# A nanobody against the PB1 domain of auxin response factor 4

The target is the PB1 domain of Arabidopsis thaliana auxin response factor 4.

Target sequence: RICTKVHKQGSQVGRAIDLSRLNGYDDLLMELERLFNMEGLLRDPEKGWRILYTDSENDMMVVGDDPWHDFCNVVWKIHLYTK

Starting nanobody, numbered sequentially along the chain: QVQLVESGGALVQPGGSLRLSCAASGFVPRIAIVRWYRQAPGKEREWVAAIQYIVDKTTYEDSVKGRFTISRDDARNTVYLQMNSLKPEDTAVYYCAAKLRGGGGGGGGGSRYIHWGQGTQVTVSS

Predicted structure:
């Protein structure tokens, strides 16, 4: 499977993640936190991070709204966004 | 099931203005995106404008930039298209469509898109 690009707001370095190795959103959150050295931050509502994605129609959507397998079929790029 | 209804179309002089409405009726699930399209007789339907609720961003087709403004009223579950400096080439039936959160799925059923029926006619003529 081709890796999915991940962009963190405020970072100039893009990362990639292989969604085919993951078994759901909990795994995704753990992997994203590990990739960006953000352990505990994406899960903490007090830190204000949002996890969004661009789907195959170039529409901005919210990670977690879809069943996992449907998300994996339509995700184009993941965005870690904060205010 | 949610239905979306377009309204506000009229006959207007070149240079005039109209405001179109795209209203939701029934129980409204969370909307992610609303798009306006238009279709002139004998032509393909073309995209006009979009509002992305998740990031509060608006985008426009090049020929309407600076003249059209898409906006929303969440209390009324309505999206508007304000059309200014109207030209004869803006004559068309205008449609809106909404994509719901969670609407990107492929295997479990149908699209989460809500499509409207007959649209609303805008005619720009002297």
């Amino acid at each position: 499977r081709i890796c999915t690009k991940v962009h963190k707001q405020g970072s100039q370095v893009g990362r990639a993640i292989d969604l085919s190795r993951l078994n759901g959103y909990d795994d995704l959150l753990m992997e994203l936190e590990r990739l960006f050295n953000m352990e505990g931050l994406l899960r903490d509502p007090e830190k204000g991070w949002r996890i969004l994605y661009t789907d195959s129609e170039n529409d901005m959507m919210v990670v977690g709204d879809d069943p996992w397998h449907d998300f994996c079929n339509v995700v184009w790029k993941i965005h870690l966004y904060t205010k | 099931q949610v239905q979306l209804v377009e309204s506000g179309g009229a006959l207007v002089q070149p240079g005039g203005s109209l405001r179109l409405s795209c209203a939701a009726s029934g129980f409204v699930p969370r909307i992610a995106i609303v798009r306006w399209y238009r279709q002139a007789p004998g032509k393909e339907r073309e995209w006009v404008a979009a509002i992305q609720y998740i990031v509060d961003k608006t985008t426009y087709e090049d020929s309407v930039k600076g003249r059209f403004t898409i906006s929303r009223d969440d209390a009324r579950n309505t999206v508007y298209l304000q059309m200014n400096s109207l030209k004869p080439e803006d004559t068309a039936v205008y449609y809106c469509a909404a994509k719901l959160r969670g609407g990107g799925g492929g295997g479990g059923g149908g699209s989460r898109y809500i499509h409207w029926g007959q649209g609303t006619q805008v005619t720009v003529s002297s």

All structures here are computed models, and the binding outcomes are predictions drawn from them rather than measurements.

## CDR3 and the acidic stretch around target D59

The first candidate carries K99→V and Y113→R, both in CDR3. K99 forms salt bridges with target D55, E57 and D59 and lies against D59 and M61, while the binder's Y113 only grazes D59. When these substitutions are introduced, the predicted complex is weaker than with the starting design, our initial reference. No reliable pose emerges. Valine cannot pair with carboxylates, so the lost lysine is the likelier cause.

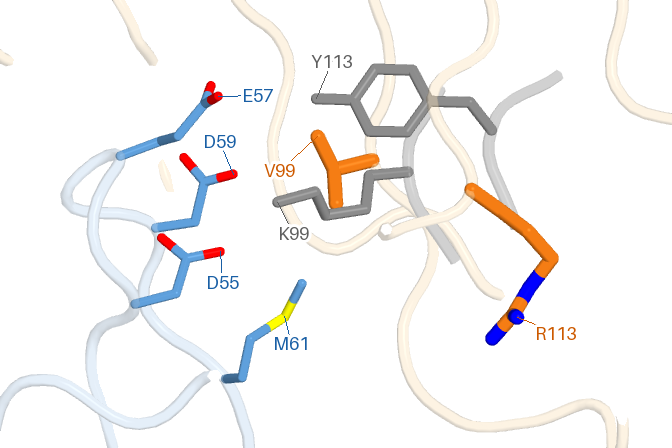
K99→V and Y113→R with target D55, E57, D59 and M61, showing old side chains in gray, new ones in orange and target residues in blue. These views use one predicted model apiece and draw its polar contacts as dashes; a bond that most other predictions lack is treated as absent in the text.

Next, K99→N replaces the same lysine, alongside G107→H at a CDR3 glycine that brushes target D70. If tested, this pair should come out far behind the reference. The model cannot place the binder with confidence. Asparagine is polar but short and uncharged, which suggests that polarity alone does not satisfy the acidic cluster, though the histidine may contribute.

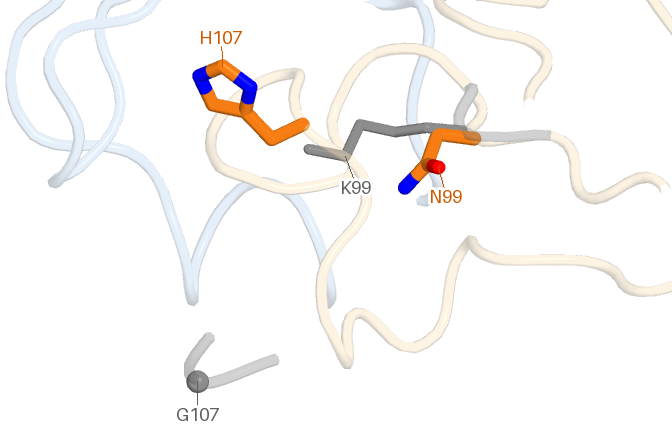
K99→N and G107→H, with the old binder laid onto the new pose.

## CDR2 and the margins of the interface

Q52→E and K57→D both fall in CDR2. Q52 skims target N58, D59 and M60, and the binder's K57 has no lasting partner. The pair is predicted to be favorable for binding and becomes the reference. E52 just reaches target M60 and the binder's D57 stays unengaged, so the contacts do not explain the gain.

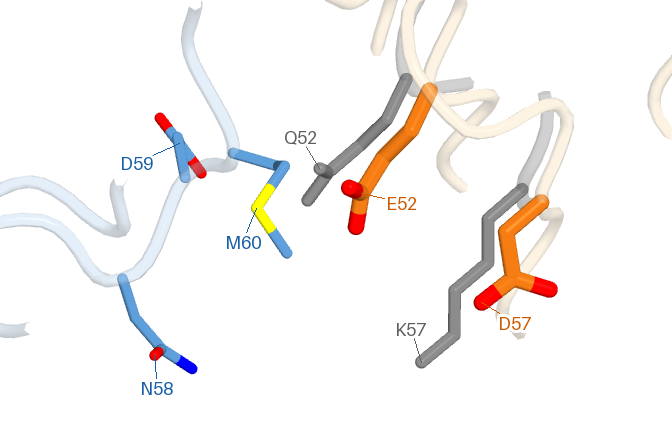
Q52→E and K57→D with target N58, D59 and M60.

P29→Y in CDR1 and S111→G in CDR3 replace residues with no steady hold on the target. With both in place, the modeled complex is weaker. Neither new residue engages, but the pose shifts. Binder R30 and R112 lose salt bridges to target D65 and D66, respectively, and binder R101 leaves target V62. New contacts form with target M61, D70 and E57, apparently without compensating. Altered loop flexibility could be responsible.

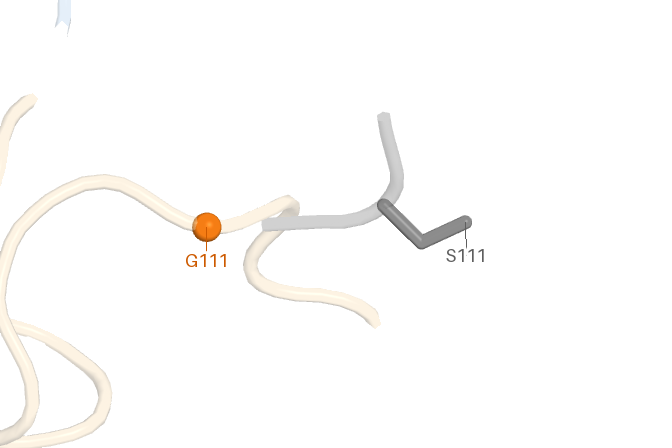
S111→G, with the old binder superposed on the new pose.

## CDR1 and CDR3 along the acidic surface

R30→Y changes a CDR1 arginine that pairs with target D65, and G102→Q changes a CDR3 glycine lightly touching target D65 and D66. Put to the test, this candidate should trail the reference by a wide margin. Its pose is uncertain. There may be little room for a side chain at 102, but that cannot be separated from the tyrosine's effect.

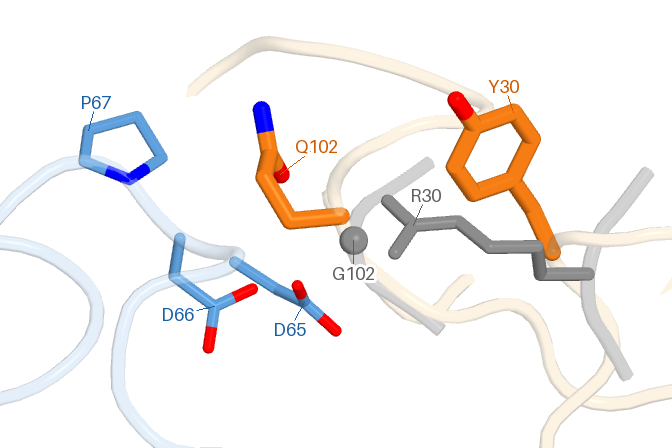
G102→Q and R30→Y with target D65, D66 and P67.

G102→L revisits that glycine beside target D65 and D66, together with G107→H at a site with no steady contact in this reference. The combination is predicted to be strongly unfavorable, and it yields no dependable pose. Both glycines have now been replaced in different poor candidates, so CDR3 may need their small size or backbone freedom, although neither is changed alone.

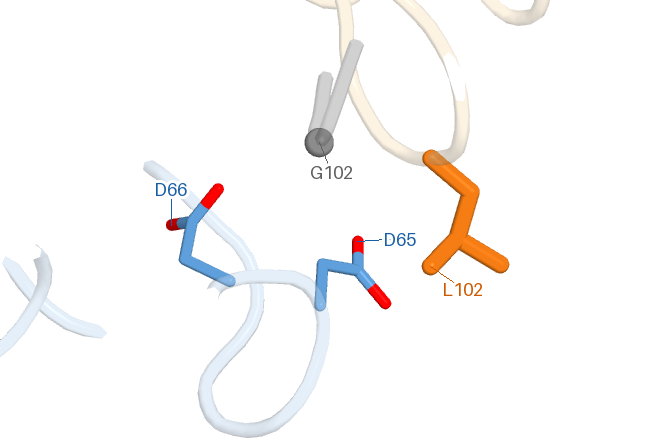
G102→L with target D65 and D66.

I33→L alters a CDR1 residue resting on target D59, while K99→Y removes the lysine bridging target D55, E57 and D59. When both are introduced, the computed complex is far weaker, with no settled binding mode. Valine, asparagine and tyrosine all lack the charge at 99, which is the simplest explanation for the candidates that carry them.

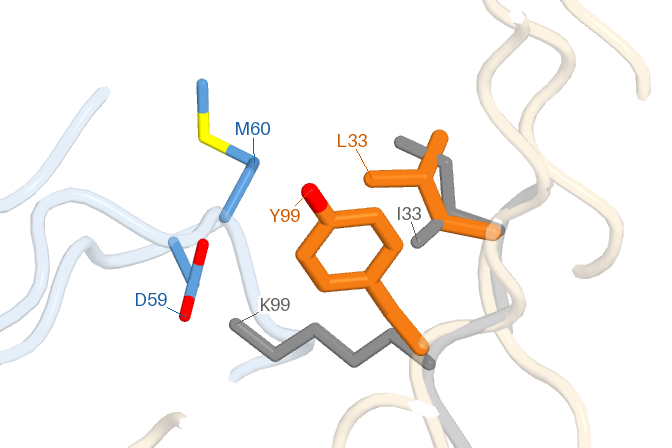
K99→Y and I33→L with target D59 and M60, the old binder overlaid on the new pose.

R30→G removes the arginine paired with target D65, and S111→G trims the unengaged CDR3 serine. If tested, this candidate should fall behind the reference. G30 makes no steady contact, G111 forms a backbone hydrogen bond to target E57, and binder K99 gains packing against target M61. As in the earlier S111→G candidate, binder R112 loses its salt bridge to target D66, hinting that glycine at 111 unsettles its neighbor.

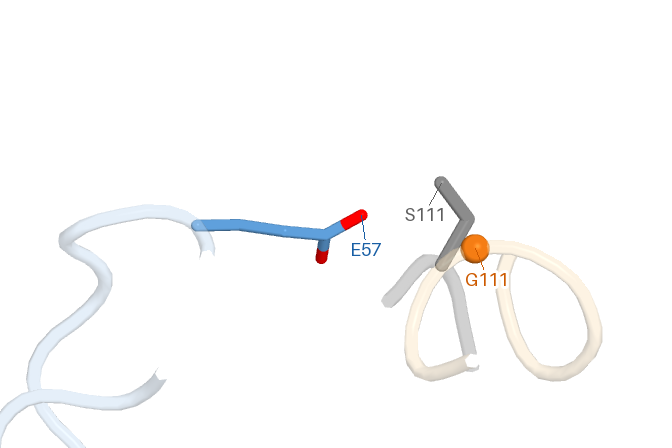
S111→G with target E57.

## CDR2 against the target's strands

I54→N in CDR2 comes with G106→R in CDR3. I54 makes a backbone hydrogen bond to target R50 and nestles against L52, M61 and V62, whereas the binder's G106 has no regular partner. The pair is computed to be highly unfavorable for binding, and no trustworthy pose results. A polar amide probably suits this hydrophobic patch poorly, though the arginine may also cost something.

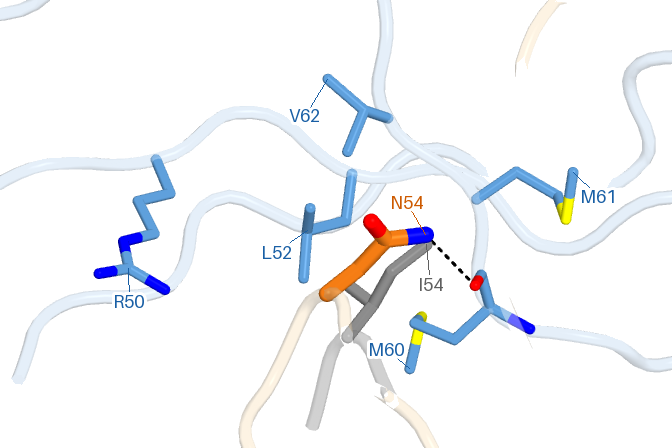
I54→N with target R50, L52, M60, M61 and V62.

R30→G returns, again removing the bridge to target D65, now with E52→N at the glutamate that grazes target M60. With these substitutions the predicted complex is tighter, and both carry forward into the reference. G30 is unengaged, but N52 hydrogen-bonds to the backbone of target M60. Binder R112 gains a salt bridge to target D55 and a backbone hydrogen bond to target E57. Binder K99 trades its packing on target D59 for M61, and binder R101 comes off target V62. Since R30→G appears in both a loss and a gain, asparagine is the more plausible source of the benefit.

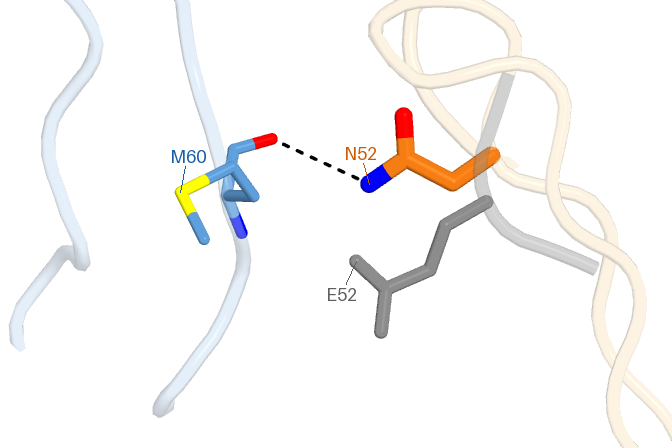
E52→N with target M60.

N52→L replaces the amide bonded to target M60, and R101→Y replaces a CDR3 arginine that lies against target D65 and pairs with its charge. In a test, this candidate should finish far behind the reference. Its placement is unreliable. Leucine's side chain cannot hydrogen-bond and tyrosine cannot supply the salt bridge, so either loss could account for the drop.

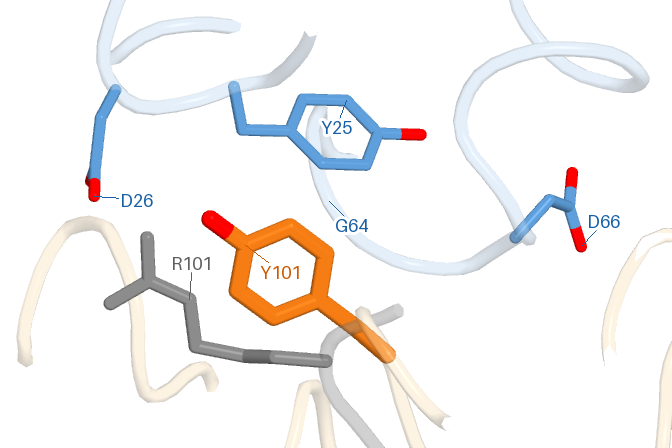
R101→Y with target Y25, D26, G64 and D66, the old binder laid onto the new pose.

## The loops around target E57 and D59

R35→H changes a CDR1 arginine salt-bridged to target D59, and S111→Y changes a serine that now hydrogen-bonds to target E57. Together they are predicted to be roughly neutral for binding, so the reference stays. H35 hydrogen-bonds to target D59, and Y111 leans on target E57. The pose shifts, adding contacts with target D59, V62 and D70 while giving up CDR2 packing on target M60 and M61 and the bridge from binder R112 to target D55. The exchanges seem to cancel.

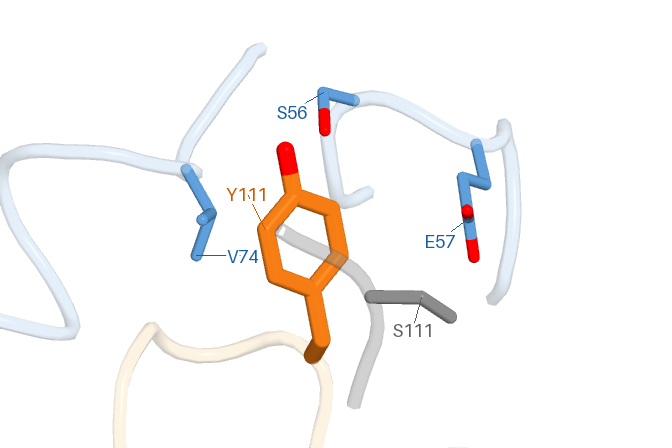
S111→Y with target S56, E57 and V74, the old binder superposed on the new pose.

V28→T and I33→V both sit in CDR1, where V28 has no steady contact and I33 rests on target D59. When they are introduced, the modeled complex is tighter, making this the reference. T28 remains unengaged and V33 keeps the packing, while nearby R35 gains a hydrogen bond to the backbone of target E57. The smaller valine may let the loop settle, but neither substitution can be credited alone.

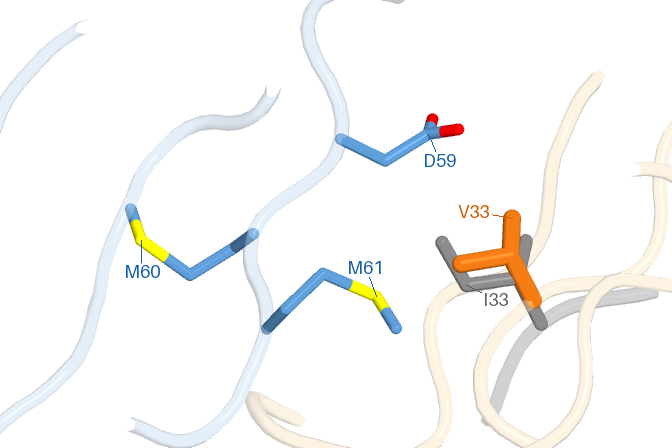
I33→V with target D59, M60 and M61.

N52→F removes the hydrogen bond to target M60 and is paired with R112→E in CDR3. That arginine forms salt bridges with target D55 and D66, hydrogen-bonds to Y53 and E57, and lies against V74. If tested, the pair should come out far behind the reference. No convincing pose is found. Glutamate is likely repelled by the aspartates, and phenylalanine, like leucine, offers the target backbone no polar partner.

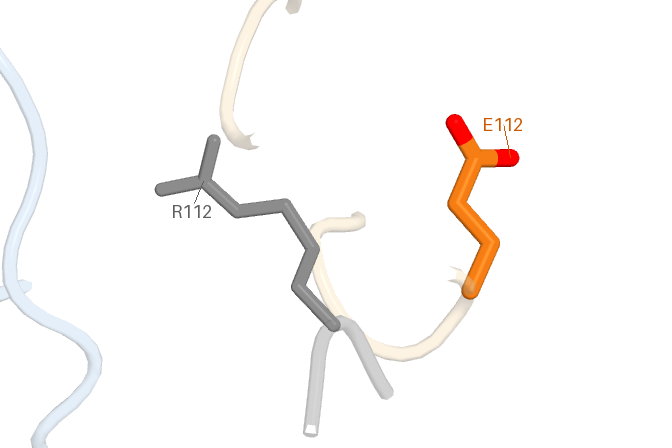
R112→E, with the old binder overlaid on the new pose.

## The interface as a whole

The best design overall carries V28→T, R30→G, I33→V, Q52→N (by way of glutamate) and K57→D. It is predicted to bind far better than the start, with moderate confidence in the modeled interface.

Final sequence: QVQLVESGGALVQPGGSLRLSCAASGFTPGIAVVRWYRQAPGKEREWVAAINYIVDDTTYEDSVKGRFTISRDDARNTVYLQMNSLKPEDTAVYYCAAKLRGGGGGGGGGSRYIHWGQGTQVTVSS

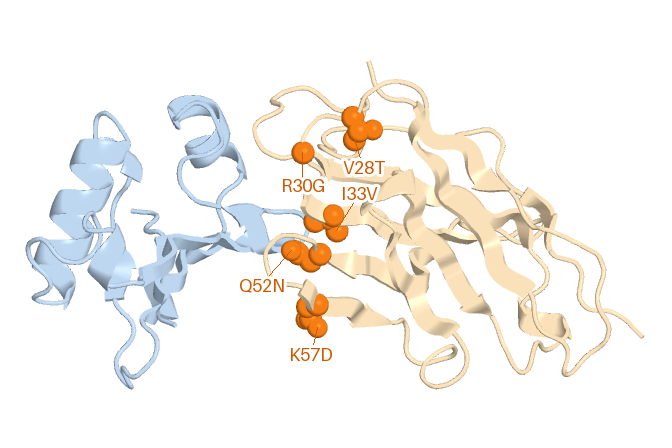
The final complex, with the target in pale blue, the binder in pale orange and side chains that differ from the start as orange spheres.

The predictions favor positive side chains placed directly against the target's acidic surface. Binder K99 meets target D55, E57 and D59, binder R112 meets target D55 and D66, and binder R101 meets target D65. Binder R35 pairs with target D59, although histidine is tolerated there alongside S111→Y. Placement seems to matter more than net charge, since the binder gives up both R30 and K57 in improved candidates.

Along the target's strands, the models favor hydrophobic side chains: binder I54 against target L52, M61 and V62, binder V55 on target M60, and binder A32 on target M61. They also favor a small amide at binder position 52 to bond with the target backbone, and a compact valine at 33. Binder S111 and Y113 add hydrogen bonds to target E57 and D59, respectively.

Because substitutions come in pairs, the cautions about single positions are inferences. The predictions argue against removing the binder's positive charge at 99, 101 or 112, making 54 polar, putting a bulky hydrophobic residue at 52, enlarging the glycines at 102 and 107, or reducing 111 to glycine.